Scientist: The target is a DUF4365 domain-containing protein from Ideonella: MCALTLCNTTAHFVHVLVTKGEQMLARLPPHGTLRLPWGEQLPDDGTDFTVVAVIGGHTTGALVLSDRQAVISVRAGEWPGCYELELG

The starting antibody Fv, with heavy (H:) and light (L:) chains each numbered sequentially, is: VH: EVQLVESGGGLVKPGGSLRLSCAASGFTFDDYIEHWVRQTPEKRLEWVATISNLGNGRYFPDSVKGRFTISRDNAKNSLYLQMNSLRAEDTAVYYCARENTTQVLIDKPDDDVWGQGTTVTVSS VL: DIVMTQTPLSLSVTPGQPASISCKSSQRLLEFYGYTFLNWYLQKPGQSPQLLIYYASKRYSGVPDRFSGSGSGTDFTLKISRVEAEDVGVYYCMQMEYLPLTFGGGTKVEIK

Here is the predicted structure of the unmutated complex.
């Protein structure tokens, strides 16, 4: 079963919103990894999905993806309090 | 069938050390982060430690930082809390608990799981 | 640290009557798509705490619909529409947004 992998490389709790027709919120602990299998928790209808992360009220830029086995990491950005998603 | 079982509590003198264990069963242990939470005699709940699912992130409140360490052995489905330089205010029932993941779209979080607790008494 | 203040400290309720518990945070808890990362737990006598409400308003699996949570920002409420004997125990709120994770002081619910 294909799965989306979400990695939190920060020392903060991170909430990841995955949007695919509907919305799913996943909570990643500090340095946590979460696997989200397609077809059970993430509907798989062949369309693109969007990922955005929220850390302490700060929102990353969005990724639009079609890779059902994507690995997505939340990382600190260039400035204090800035965070970004990285496709791994 | 999902269980967390704490052990290793007991009576210890101030300045002493104690190691708590938490045995997990019935779920894929390394998919979850783990917490230690303690309940004081006054019935206050206090977060004590967190360890990430792979063990590379460890977090503590200032009240125990530098005195407590947390570790896990995912091959043995086990969580540990090493408590050093114990003080009277560390007297509590210690629970291990797994992180409950909540997903709005699914509206079906993982089972909430806390152990039964193990009692630590720090007294002269 | 975010201080979570619960009121009242105790309730004594006639069976079948409603109960309401307040939880106030010392700082605003941030909201994402209408969800606030705040949990409610019940600790029944002699048991470990058990989850009742997550994201401020979502009932955990198996929790009766007489339990409801609401609130945002700094003010959160747990309501029990009809208190039953099995509802006795201590109720705690917990904020899940910022480290250190912090609990409210607890509200003891008893039957008259």

Colleague: The structures and the effects on binding are all computed, not measured.

Scientist: What does L:Y55K do?

Colleague: Predicted binding is about unchanged, so the starting design stays. The tyrosine only grazes target Leu25, and lysine finds no lasting partner, so little seems to be at stake here.

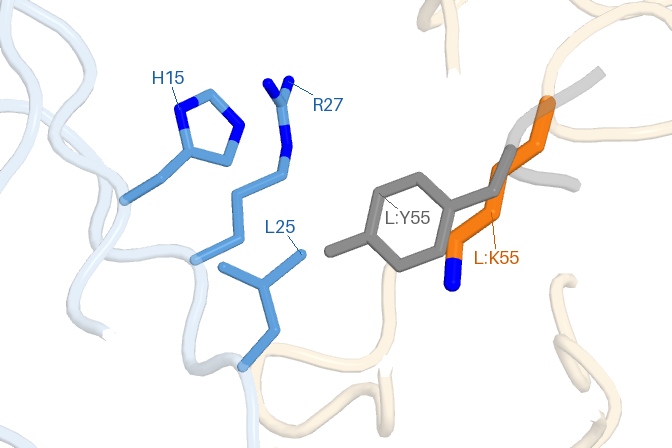
L:Y55K is shown with the old side chain in gray, the new one in orange, and target His15, Leu25 and Arg27 in blue. Each close-up shows one of several predicted models, with close polar atoms joined by dashes; the description keeps to bonds found in a majority of the models.

Scientist: What about H:G57T, L:Y33W and L:Y55M together?

Colleague: That design ranks lower and is set aside. L:Tyr33 originally rests against target Leu17 and hydrogen-bonds to Gln23, while the other two positions make only glancing contact. The new complex is too uncertain to show which substitution is responsible.

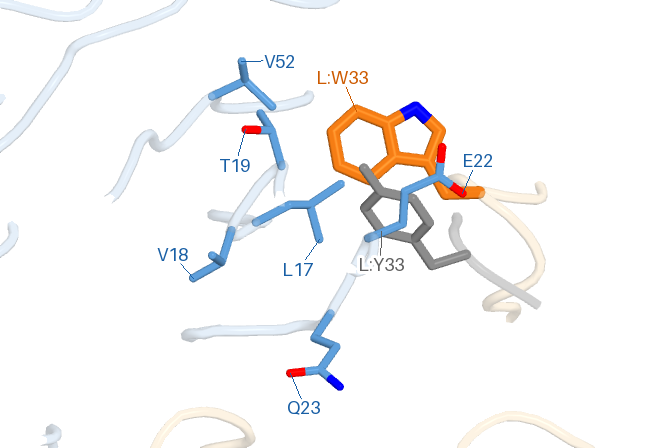
L:Y33W is shown with target Leu17, Gln23 and Val52.

Scientist: And H:V104G?

Colleague: It is predicted to strengthen binding and becomes the best design so far. Valine only brushes target Gln23 and Leu25. With glycine, the antibody shifts, H:Gly104 and H:Thr101 form backbone hydrogen bonds to target Arg27, and H:Thr102 and H:Gln103 meet target Pro29. This closer fit of CDR-H3 may outweigh the lost salt bridge between H:Glu99 and target Arg27.

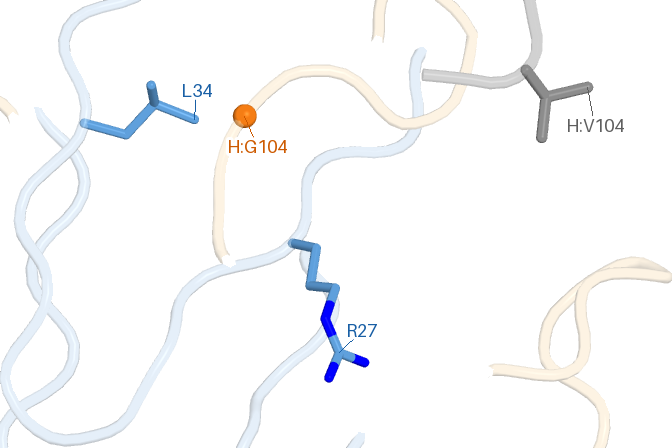
H:V104G is shown with target Arg27 and Leu34, with the old binder overlaid on the new pose.

Scientist: Suppose we add H:I33T, L:M96L and L:Y98E.

Colleague: The modelled interaction gets much stronger, and all three carry forward. H:Thr33 still touches target Pro29, L:Leu96 keeps the backbone bond to target Arg27, and L:Glu98 just reaches target Phe13. Elsewhere, H:Asn56 gains target His31 and H:Glu99 gains target Pro29. These modest changes don't explain so large a gain or single out one substitution.

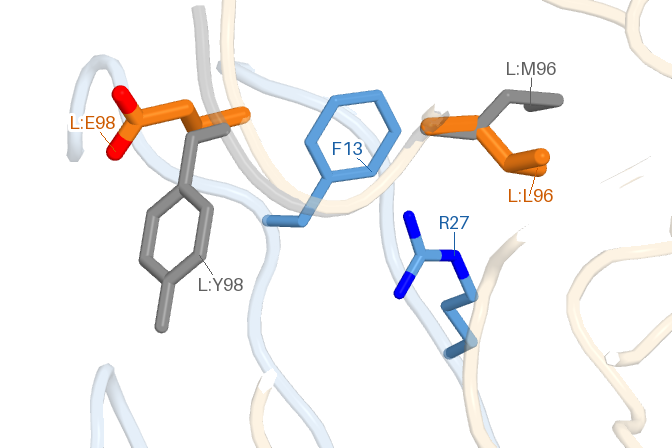
L:M96L and L:Y98E are shown with target Phe13 and Arg27.

Scientist: How does L:L99G fare?

Colleague: It ranks lower, so leucine stays. Its side chain lies against target Phe13 and Pro30, a nonpolar surface that glycine cannot cover. The antibody shifts and CDR-H2 loses contacts with target His31 and Thr33, suggesting that the leucine helps hold the binder in place.

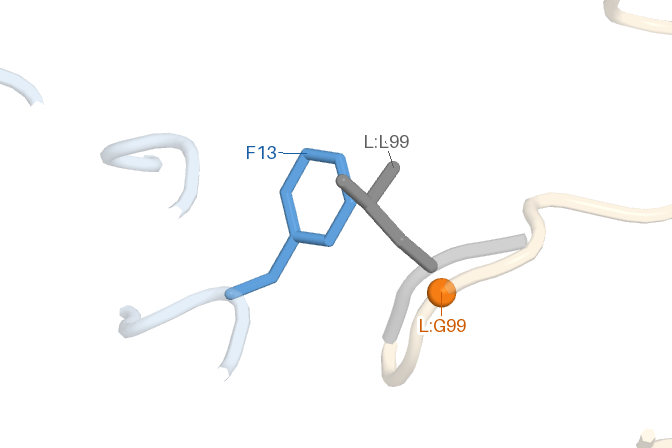
L:L99G is shown with target Phe13, with the old binder overlaid on the new pose.

Scientist: What happens with H:I106Q?

Colleague: It is predicted to weaken binding and is dropped. Isoleucine nestles against target His15, Leu25, Ala26 and Arg27 and pairs its backbone with Leu25. Glutamine holds none of these contacts, probably because its polar amide suits this patch poorly.

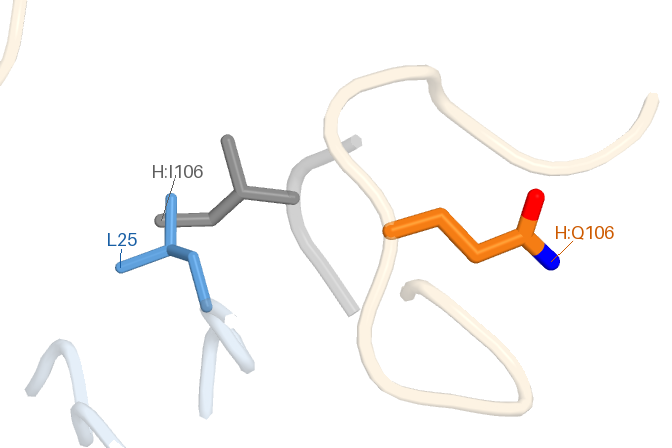
H:I106Q is shown with target Leu25, with the old binder overlaid on the new pose.

Scientist: And H:S52T with L:F32I and L:L96P?

Colleague: This ranks far below the best design so far. H:Thr52 trades target His31 for Pro29, L:Ile32 trades target Leu25 for Leu17, and L:Pro96 keeps its backbone bond. The antibody moves, separating H:Thr33 from target Pro29 and H:Tyr59 from target Ala11. That rearrangement may be the cost, but no one substitution can be blamed.

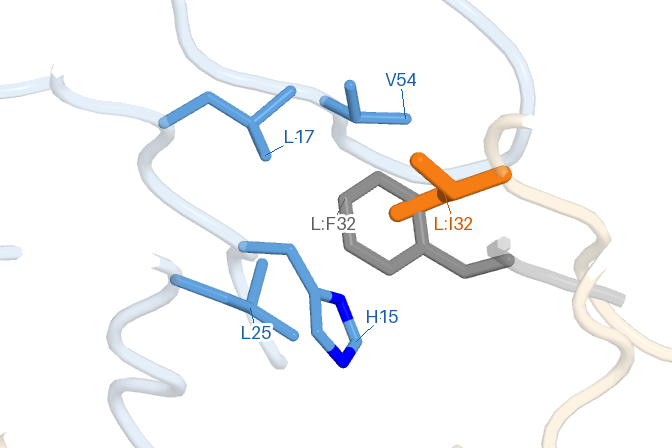
L:F32I is shown with target His15, Leu17, Leu25 and Val54.

Scientist: What does H:L105F do?

Colleague: The ranking hardly moves, and leucine is kept. It touches target Met24 and Gln41, whereas phenylalanine retains only Gln41. The bond from H:Gly104 to target Arg27 also goes, apparently at little cost.

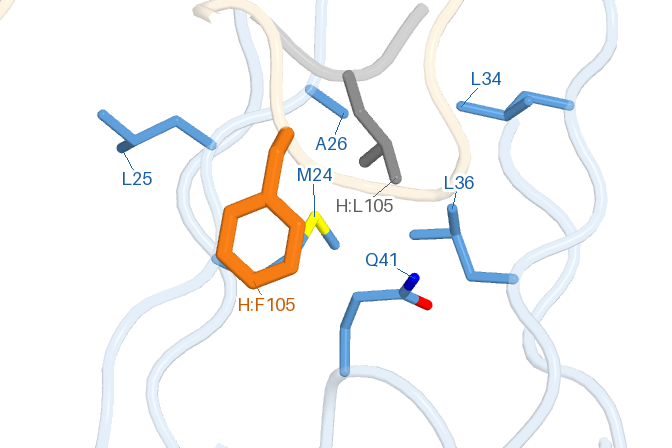
H:L105F is shown with target Met24, Leu36 and Gln41.

Scientist: How about H:S52P?

Colleague: The modelled interaction gets weaker, so serine remains. Both residues touch target His31, although H:Glu99 loses target Pro29. The contacts explain little, but proline's rigid backbone may suit CDR-H2 poorly.

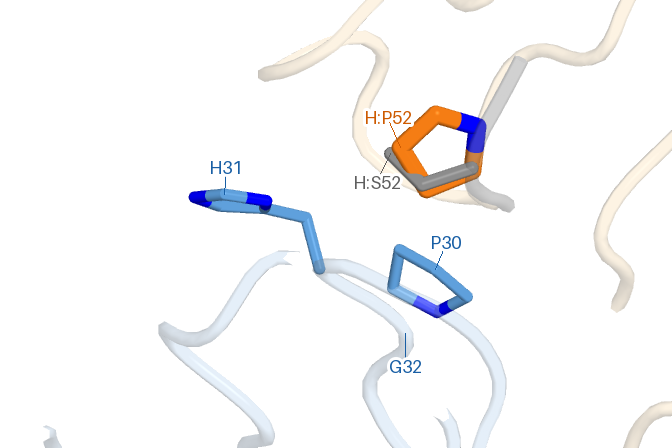
H:S52P is shown with target Pro30, His31 and Gly32.

Scientist: And H:G104Y?

Colleague: It ranks level with the best design so far, which keeps glycine. Tyrosine gives up the backbone bond to target Arg27 but lies against target Leu34, Leu36 and Gln41. Packing seems to compensate, so this position need not be small.

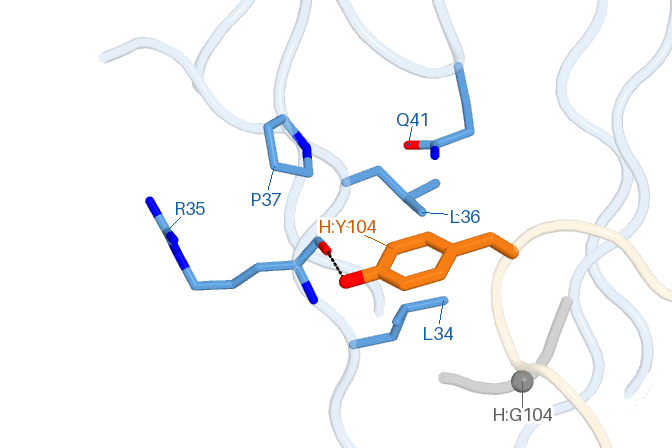
H:G104Y is shown with target Leu34, Leu36 and Gln41, with the old binder overlaid on the new pose.

Scientist: What comes of H:I106V?

Colleague: Predicted binding holds steady, and isoleucine stays. The shorter valine loses target His15 but preserves the backbone bond to target Leu25 and the packing along Leu25, Ala26 and Arg27, which appears sufficient.

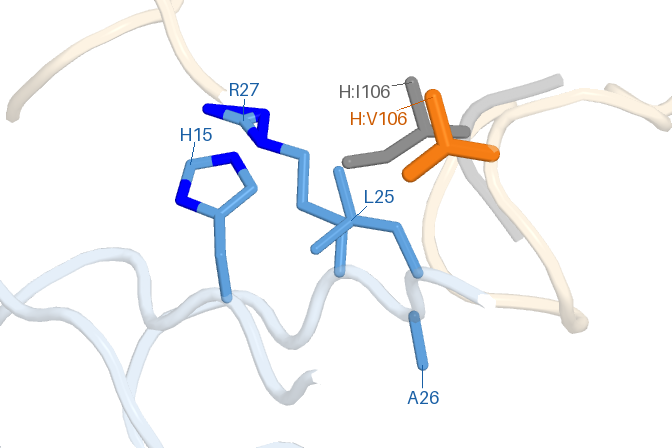
H:I106V is shown with target His15, Leu25, Ala26 and Arg27.

Scientist: And H:I106L?

Colleague: It also ranks about the same and is not adopted. Leucine loses target Ala26 but retains His15, Leu25, Arg27 and the backbone bond. Set beside glutamine, these variants suggest that aliphatic character matters more than exact shape.

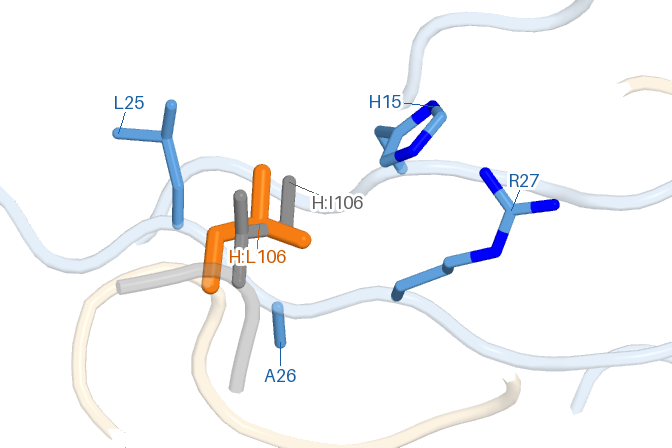
H:I106L is shown with target His15, Leu25, Ala26 and Arg27.

Scientist: What about L:L30K?

Colleague: The modelled interaction is essentially unchanged, so leucine remains. It touches target Gly56, while lysine has no settled contact, implying that this part of the interface contributes little.

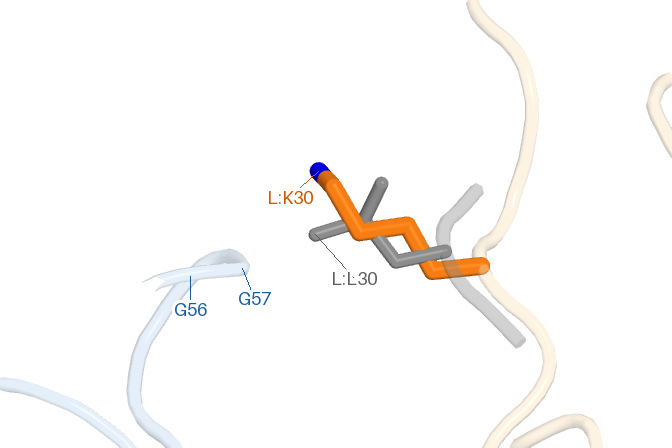
L:L30K is shown with target Gly56 and Gly57.

Scientist: How do H:N56R, L:Y33D and L:Y35N do together?

Colleague: They are predicted to weaken binding greatly, and none is kept. H:Arg56 only skims target His31, where asparagine sat closely. L:Asp33 abandons target Leu17 and Leu25, and L:Asn35 loses a faint contact with that same Leu25. Replacing an aromatic ring with a charge beside leucines is plausibly costly, though this design doesn't isolate that effect.

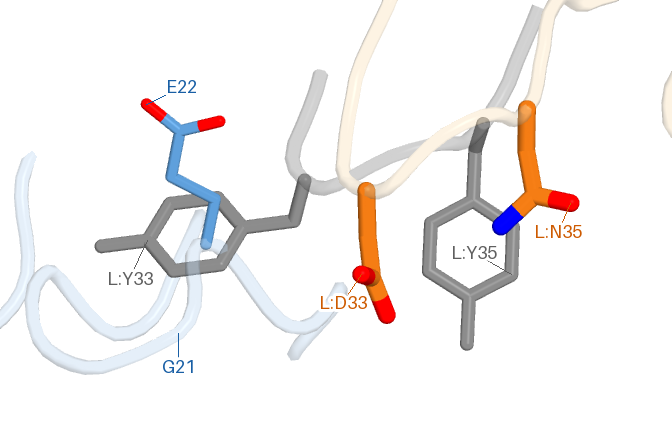
L:Y33D and L:Y35N are shown with target Gly21 and Glu22, with the old binder overlaid on the new pose.

Scientist: What does H:Y59D do?

Colleague: The design ranks far lower, so tyrosine stays. It covers target Ala11 and Pro30 and hydrogen-bonds to His31, whereas aspartate scarcely reaches Pro30. The antibody shifts, and neighbouring CDR-H2 residues let go of target His31 and Thr33. The tyrosine probably anchors this loop through its broad ring and its hydrogen bond.

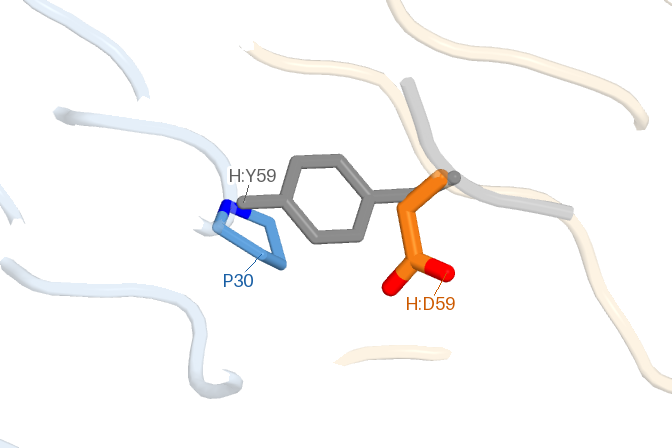
H:Y59D is shown with target Pro30, with the old binder overlaid on the new pose.

Scientist: And L:L96D?

Colleague: There is little change in predicted binding, and leucine is retained. Aspartate makes the same backbone bond to target Arg27 as methionine, leucine and proline, which may be why such a different side chain is tolerated.

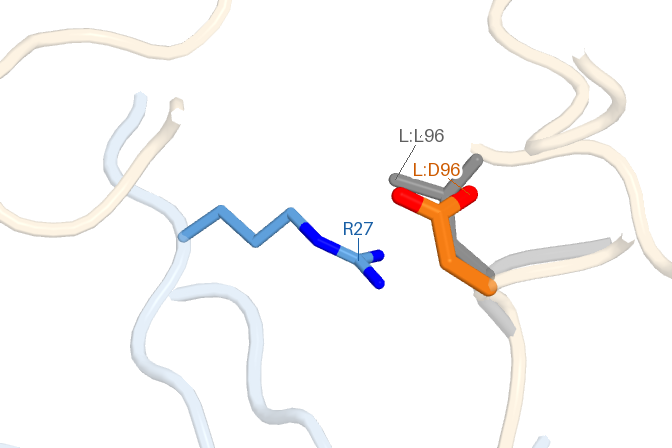
L:L96D is shown with target Arg27.

Scientist: What happens with H:E99L?

Colleague: The modelled interaction gets stronger, and the substitution is kept. Glutamate touches target Pro29, while leucine has no persistent target contact. The gains are elsewhere: H:Thr101 regains its backbone bond to target Arg27, H:Thr102 meets target Phe13, and H:Leu105 reaches target Leu36. Leucine may help indirectly, by settling CDR-H3 or by removing a charge that no longer pairs with the target.

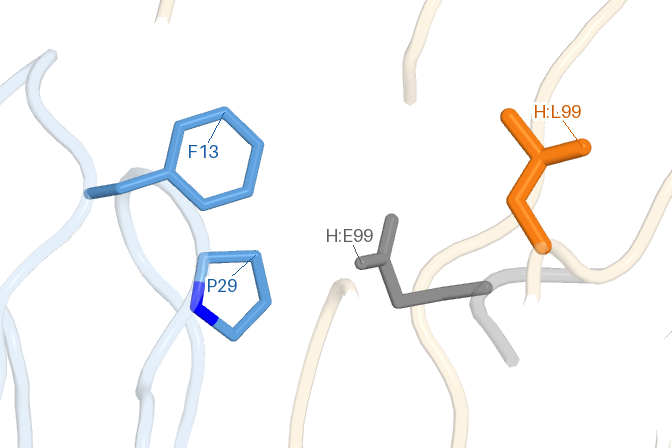
H:E99L is shown with target Phe13 and Pro29.

Scientist: Which design is best overall?

Colleague: The one carrying H:I33T, H:E99L, H:V104G, L:M96L and L:Y98E. It ranks far higher than the start, and its interface is confidently predicted. Its sequence is: VH: EVQLVESGGGLVKPGGSLRLSCAASGFTFDDYTEHWVRQTPEKRLEWVATISNLGNGRYFPDSVKGRFTISRDNAKNSLYLQMNSLRAEDTAVYYCARLNTTQGLIDKPDDDVWGQGTTVTVSS VL: DIVMTQTPLSLSVTPGQPASISCKSSQRLLEFYGYTFLNWYLQKPGQSPQLLIYYASKRYSGVPDRFSGSGSGTDFTLKISRVEAEDVGVYYCMQLEELPLTFGGGTKVEIK

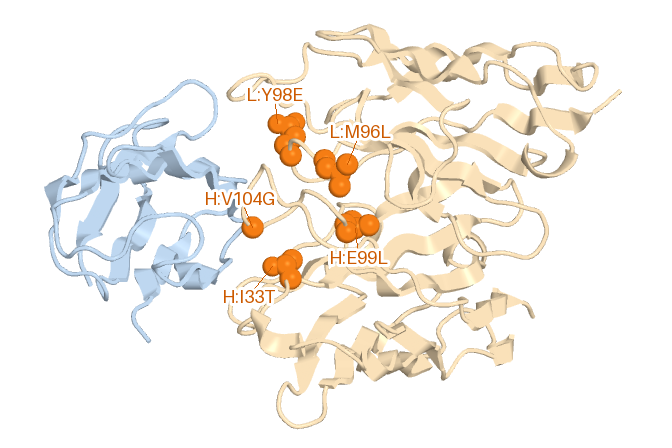
The whole final complex is shown with the target in pale blue, the binder in pale orange, and side chains that differ from the start as orange spheres.

Scientist: So what does this target want from a binder?

Colleague: The predictions favor a CDR-H3 that pairs its backbone with the target strand from Leu25 to Arg27. That goes with an aliphatic side chain at H:106, glycine or tyrosine over valine at H:104, and leucine over glutamate at H:99. A salt bridge to target Arg27 appears unnecessary.

They also favor tyrosine at H:59 against target Ala11, Pro30 and His31, and leucine at L:99 against target Phe13 and Pro30. The aromatic L:Phe32 and L:Tyr33 cover target Leu17 and Leu25 and look worth keeping, though the evidence comes only from combined substitutions. Positions L:30, L:55, L:96 and H:105 each tolerate the single substitution tried there.

The changes to avoid, according to the predictions, are aspartate at H:59, glutamine at H:106, glycine at L:99 and proline at H:52.